Fitting a minibinder to a small cysteine-rich domain

A surface made of both helices and loops poses a mixed chemical problem. Its nonpolar side chains favor being covered, while its backbone groups and charges need new partners if they are to give up water. The target here, a bacterial cysteine-rich small domain-containing protein, presents such a surface to a helical minibinder of 73 residues.

Target sequence: MSENYKFVQNTKCEYFPCHKVKNKDKFNCLFCFCPLYMLKDKCGGNFKYKNGIKDCSDCTIPHSENGYDYIMSKMDEVIKKGSERD

Starting binder: NKASAKEILEFFRNFREELSEDYIERMERNGIKRQAAHARHARRMIRAAIEKAESDPNVTLEEVIEVMRRRLQ

In silico complex, binder last:
């Protein structure tokens, strides 16, 4: 069985799988805490604010089949924006 | 517009600062406990990313993500 560099599962996580999924074998934890978090309300995901805290608990983008490609497509933008101290 | 190694390093430094231990404790106090646990995993992975970017002035995004993947395992 080959290891895909775009994929990893954290089966030691007490919440694994932390979202309802059709196929646990495709549940990706590589971006368990999504780097797009740094885009705040422009991340394109499912979020809400609770007492000033961005709560992404219901967002499934990072774990989806296309999640890696989606996040990577935005990474240069998020890195450039997040590297500036504004 | 590919991110430079310098931008990668600064981003992950800022990312780790955003996910301060105090901020994670605030998540827990506000009932966002699963996200708090994930944020603690992220702090370890981000530290690995920072260490890699500090040691390699020509690091690529793909290389940084690989060390993060290994740290999660």
């Amino acid at each position: 069985m080959s290891e895909n560099y775009k994929f990893v599962q954290n089966t030691k996580c007490e919440y694994f799988p932390c979202h309802k999924v059709k196929n646990k074998d495709k549940f990706n934890c590589l971006f368990c805490f999504c780097p797009l978090y740094m885009l705040k309300d422009k991340c394109g995901g499912n979020f809400k604010y609770k007492n000033g805290i961005k709560d992404c608990s219901d967002c499934t983008i990072p774990h989806s089949e296309n999640g890696y490609d989606y996040i990577m497509s935005k990474m240069d933008e998020v890195i450039k924006k997040g590297s500036e101290r504004d | 517009n590919k991110a430079s190694a310098k931008e990668i390093l600064e981003f992950f430094r800022n990312f780790r600062e955003e996910l301060s231990e105090d901020y994670i404790e605030r998540m827990e106090r506000n009932g966002i406990k699963r996200q708090a646990a994930h944020a603690r995993h992220a702090r370890r992975m981000i530290r690995a990313a920072i260490e890699k970017a500090e040691s390699d002035p020509n690091v690529t995004l793909e290389e940084v993500i690989e060390v993060m993947r290994r740290r999660l395992q």

All structures and effects described here come from computational prediction, and none is a measurement.

At the start, the binder's first helix lies along target M38, I79 and G82, its second and third helices flank target F33, and its fourth reaches target V8 and M72. Each mutant is made from the best design so far and compared with it. Changes always refer to the binder.

R34D, A39I and I65L together are predicted to leave the binder about equally potent. In the third helix, D34 gives up the arginine's hydrogen bonds to the backbone of target C18 and S57, and I39 loses target F33. In the fourth, L65 keeps target F31 and M72 but not L30. The contacts do not explain why these losses cost so little, and the starting design stays.

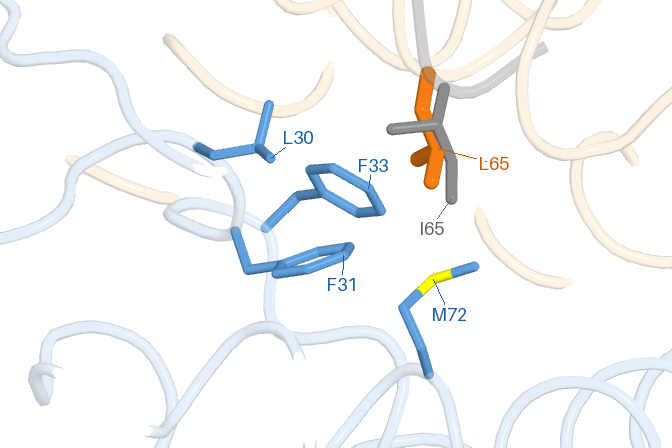
Binder change I65L near target L30, F31 and M72, with the old side chain gray, the new one orange and target residues blue. These views use one predicted model apiece and draw its polar contacts as dashes; the text follows the consensus of the predictions, so the two can differ.

The combination L19I, E66D and L72D leaves the modelled interaction much as it is. In the loop after the first helix, I19 meets target F33 as leucine does, while position 66 hardly reaches the target in either form. D72 retains target V8 but loses N10 and C29. Tolerance of a charge here suggests a partly exposed position. Nothing is carried forward.

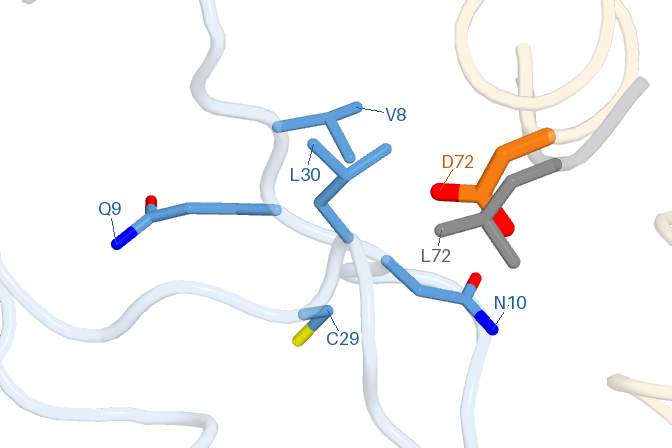
Binder change L72D near target V8, N10 and C29.

After N14D, F15M and R34K, predicted binding is essentially unchanged. D14 trades a hydrogen bond to the backbone of target G82 for a salt bridge with target R85, and K34 keeps the bond to target C18 but not S57. M15 covers target F33, P35 and M38 just as phenylalanine does, so a flexible nonpolar chain seems an adequate substitute. The starting design remains.

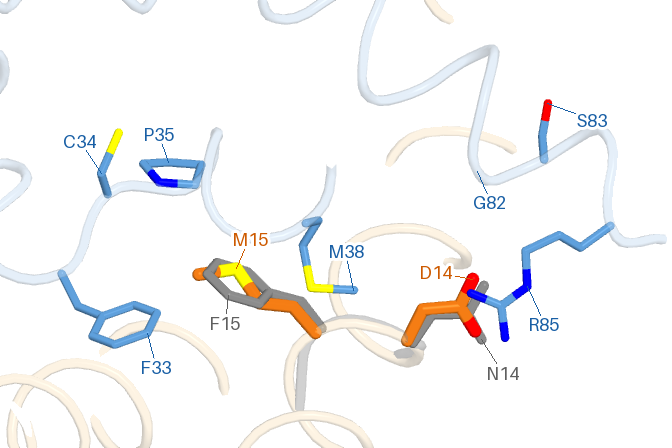
Binder changes F15M and N14D near target F33, P35, M38, G82 and R85.

The changes A3N, N14Q and L72V are roughly neutral for predicted affinity and are not kept. Near the binder's amino terminus, N3 loses a backbone hydrogen bond to target D76. Q14 preserves the amide and its bond to target G82, and the shorter V72 still reaches target V8 and N10, though not C29.

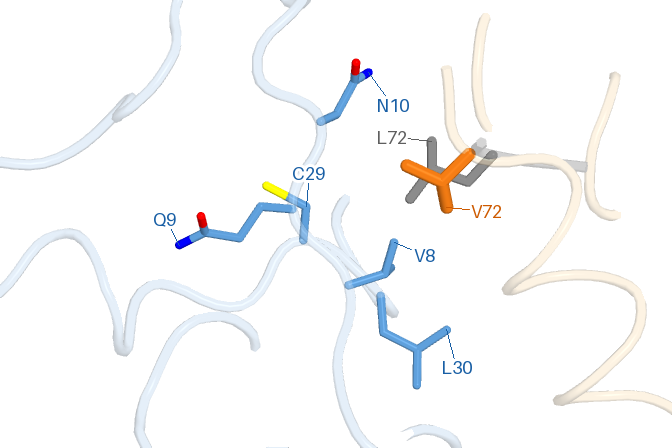
Binder change L72V near target V8, N10 and C29.

For A39G, H41D and M45R, the model expects binding to rise. All lie in the third helix. G39 largely withdraws from target F33, D41 loses faint contact with target N10 and C13, and R45 grazes target L30 and C32. These contacts offer no clear explanation, and no single change can take the credit. This mutant becomes the best design so far.

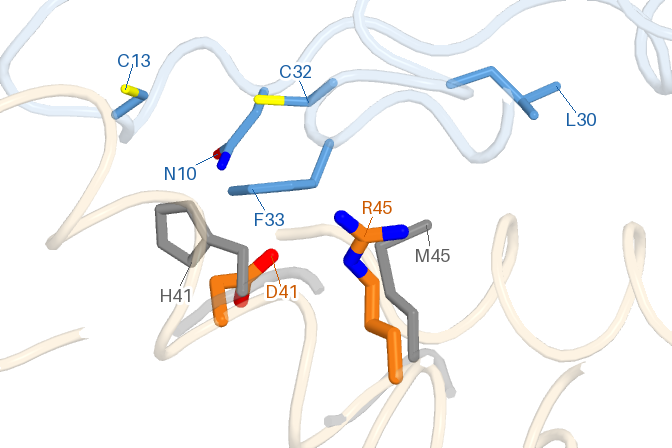
Binder changes M45R and H41D near target N10, C13, L30 and C32.

With E10G, I32V and L72F, the design is predicted to bind about as well as before. G10 mostly lets go of target S83, and V32, in the loop before the third helix, keeps target D55 but loses I53. The ring of F72 adds target L30 to the leucine's contacts. Gains and losses may cancel, or all may be minor. The changes are dropped.

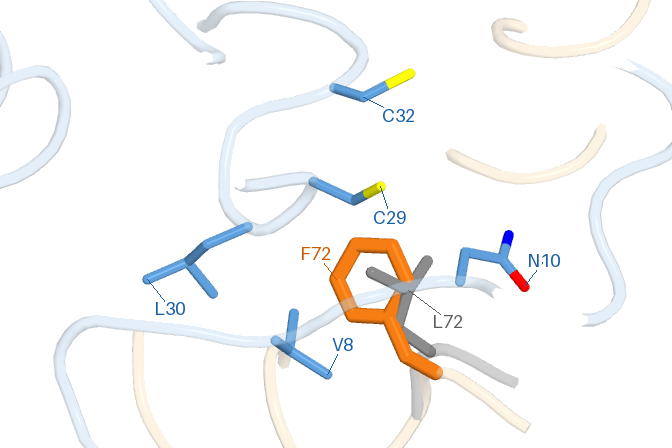
Binder change L72F near target V8, N10, C29 and L30.

N1F, I32M and Q35L may make the binder less potent, according to the prediction. F1 leans against target K80, and M32 extends to target K50. L35, in the third helix, still touches target F33 but cannot make the glutamine's hydrogen bonds to the backbone of target K54 and C56. Leaving those groups unpaired is a plausible cost, and the mutant is set aside.

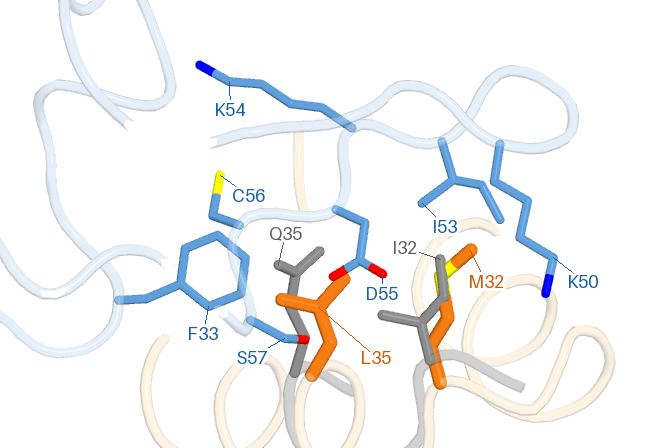
Binder changes Q35L and I32M near target F33, K50, K54 and C56.

The set N1G, E7Q and I65V strengthens the modelled interaction. G1 forms a backbone hydrogen bond with target K80, while Q7 gives up the glutamate's salt bridge to that lysine. The smaller V65 keeps target F31 and M72. Glycine's flexibility may help the chain end approach the target, although its effect is not isolated. All three changes join the best design so far.

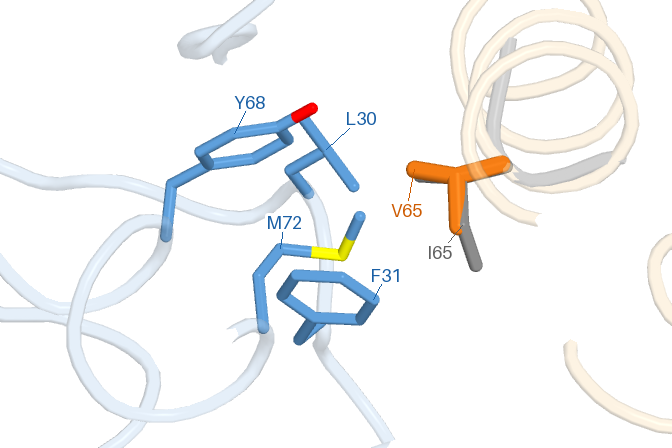
Binder change I65V near target L30, F31 and M72.

Predicted binding after K2P, E10R and F15Q is reduced, so the mutant is not kept. P2 only grazes target K80, and R10 loosens contact with target S83. Q15 gains a hydrogen bond to the backbone of target P35 but abandons F33 and M38. Since methionine is tolerated at position 15, the loss of nonpolar cover is a reasonable suspect.

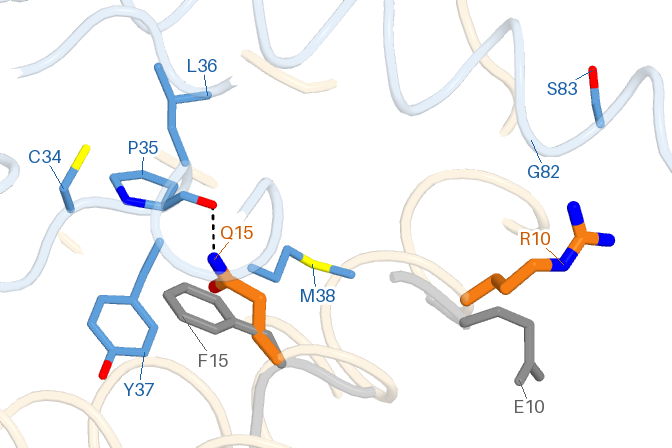
Binder changes F15Q and E10R near target P35, M38, G82 and S83.

The changes L19Q, R26Q and L72V lower predicted affinity and are discarded. Q19 places a polar amide against target F33. In the second helix, Q26 loses the arginine's hydrogen bond to the backbone of target N51 and most of its contact with I53. V72 again loses target C29, but it appeared in an earlier neutral mutant, which points toward the two glutamines.

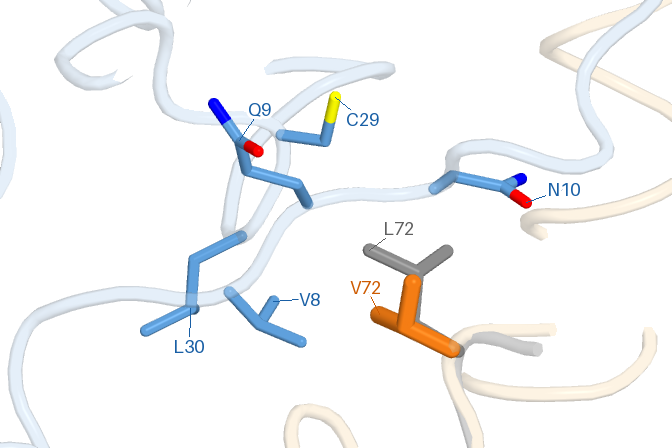
Binder change L72V near target V8, N10 and C29.

For I8F, F12L and R69M, the model expects binding to fall sharply. In the first helix, F8 still meets target I79, and L12 loses a faint touch on target M75. In the fourth, M69 retains target Y5, V8 and L30 but lacks arginine's charge and hydrogen-bond donors. Such small contact differences do not explain so large a fall, though disturbed packing within the binder might. None is kept.

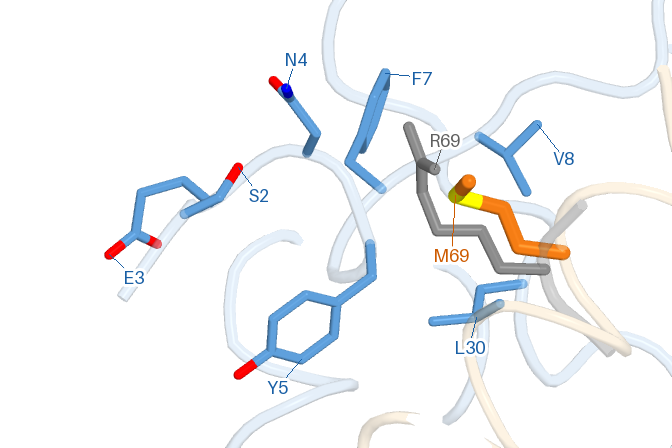
Binder change R69M near target Y5, V8 and L30.

K2P alone is predicted to make a better binder and enters the best design so far. Proline, like lysine, only brushes target D76 and K80. Elsewhere, binder R34 regains its bond to target C18 and binder V65 reaches target L30, but both contacts also occur in poorer mutants. Proline may instead stiffen the chain end or remove a positive charge near target K80. The earlier loss with K2P therefore probably came from E10R, F15Q or both.

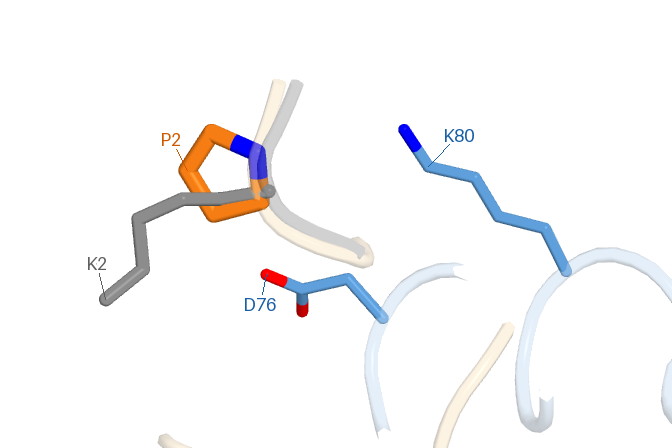
Binder change K2P near target D76 and K80.

E10K, F11V and L19I may leave the binder less potent in the model. E10 now forms a salt bridge with target R85, which lysine cannot supply. V11 keeps target M38, V78 and I79 but loses the ring's contacts with P35 and G82. I19 retains target F33, adds Y37 and was tolerated before, so the first-helix changes seem likelier causes. The mutant is dropped.

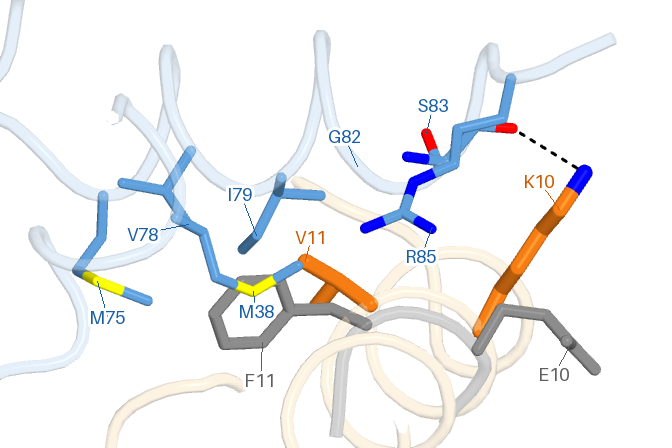
Binder changes F11V and E10K near target M38, V78, I79, G82 and R85.

Together, K6R, E10N and A37H greatly weaken the predicted interaction and are not retained. Position 6 has no steady contact either way, N10 loses target S83 and R85, and H37 meets target Y15 as alanine does. Binder F11 and N14 also lose target G82, suggesting a shifted first helix. Because glycine at position 10 was tolerated in an earlier design, losing the glutamate may not be the whole explanation.

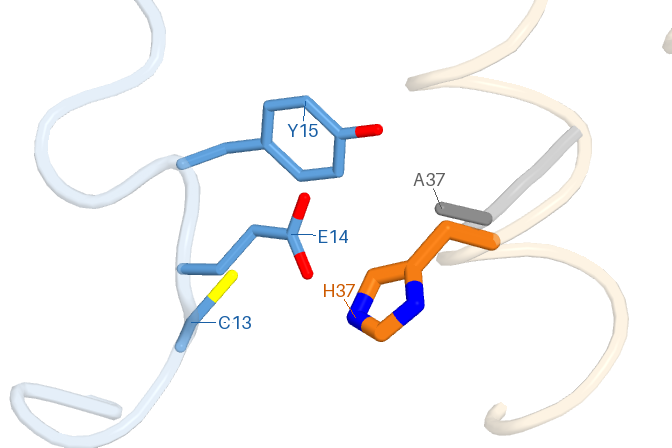
Binder change A37H near target C13, E14 and Y15.

After L19F, L61V and E62D, predicted binding is greatly reduced. F19 touches target F33 and Y37, while binder Y23 loses its packing against Y37 and binder M27 loses F33, as if crowded out. In the fourth helix, the shorter V61 and D62 both retreat from target M72. Crowding in one place and a gap in another could each contribute. The best design so far stands.

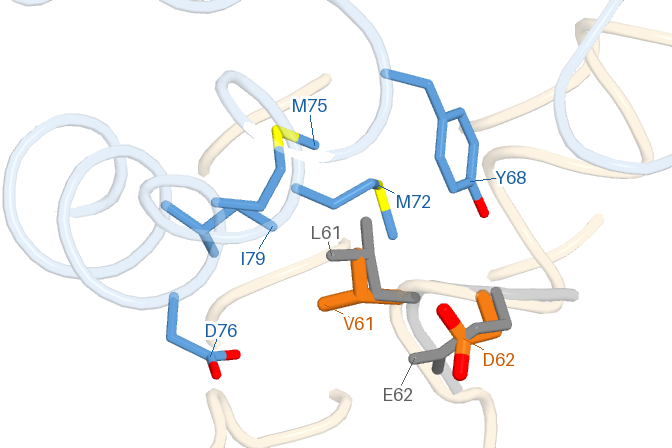
Binder changes L61V and E62D near target M72, M75 and I79.

The changes Y23L, A42S and L72I reduce predicted affinity and are not kept. In the second helix, L23 has no hydroxyl, so it loses the hydrogen bonds to target Y37 and the K54 backbone, as well as contact with I53. The polar S42 draws away from target F33, while I72 adds target C29. Position 72 has accepted varied side chains, making the other two changes likelier causes.

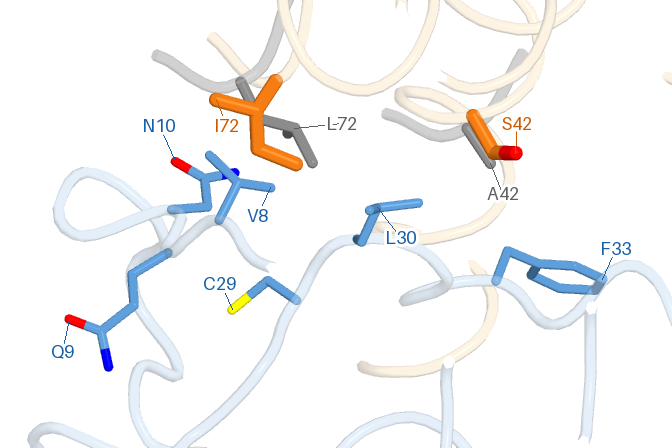
Binder changes L72I and A42S near target V8, N10, C29 and F33.

The best design overall carries N1G, K2P, E7Q, A39G, H41D, M45R and I65V. It is predicted to bind far better than the starting design, with a confidently modelled interface in which binder R45 hydrogen-bonds to the backbone of target C32.

Final binder: GPASAKQILEFFRNFREELSEDYIERMERNGIKRQAAHGRDARRRIRAAIEKAESDPNVTLEEVVEVMRRRLQ

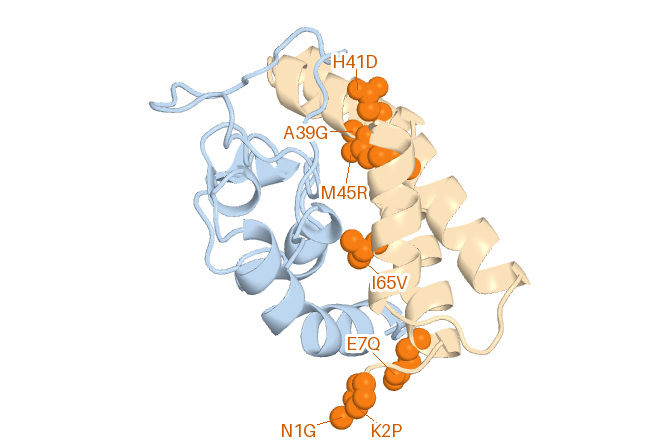
The whole final complex, with the target pale blue, the binder pale orange and side chains that differ from the start as orange spheres.

The predictions favor well-fitted nonpolar cover for this target. That means a large ring at binder position 11 against target P35, M38 and I79, phenylalanine or methionine at 15, leucine or isoleucine at 19 and alanine at 42 around target F33, and leucine at 61 beside target M72. Around these, they favor polar side chains that reach the target's backbone, notably binder Y23, R26 and Q35, along with R45 and R69. E10 suits target R85, and glycine followed by proline suits the amino terminus. Positions 14, 34 and 72 appear more forgiving.

The predictions disfavor polar replacements around target F33, shorter side chains at 11, 61 and 62, extra bulk at 8, 19 and 37, and the loss of backbone-binding groups at 23, 26 and 35. Only K2P is tested alone, so the other preferences remain inferences from grouped changes.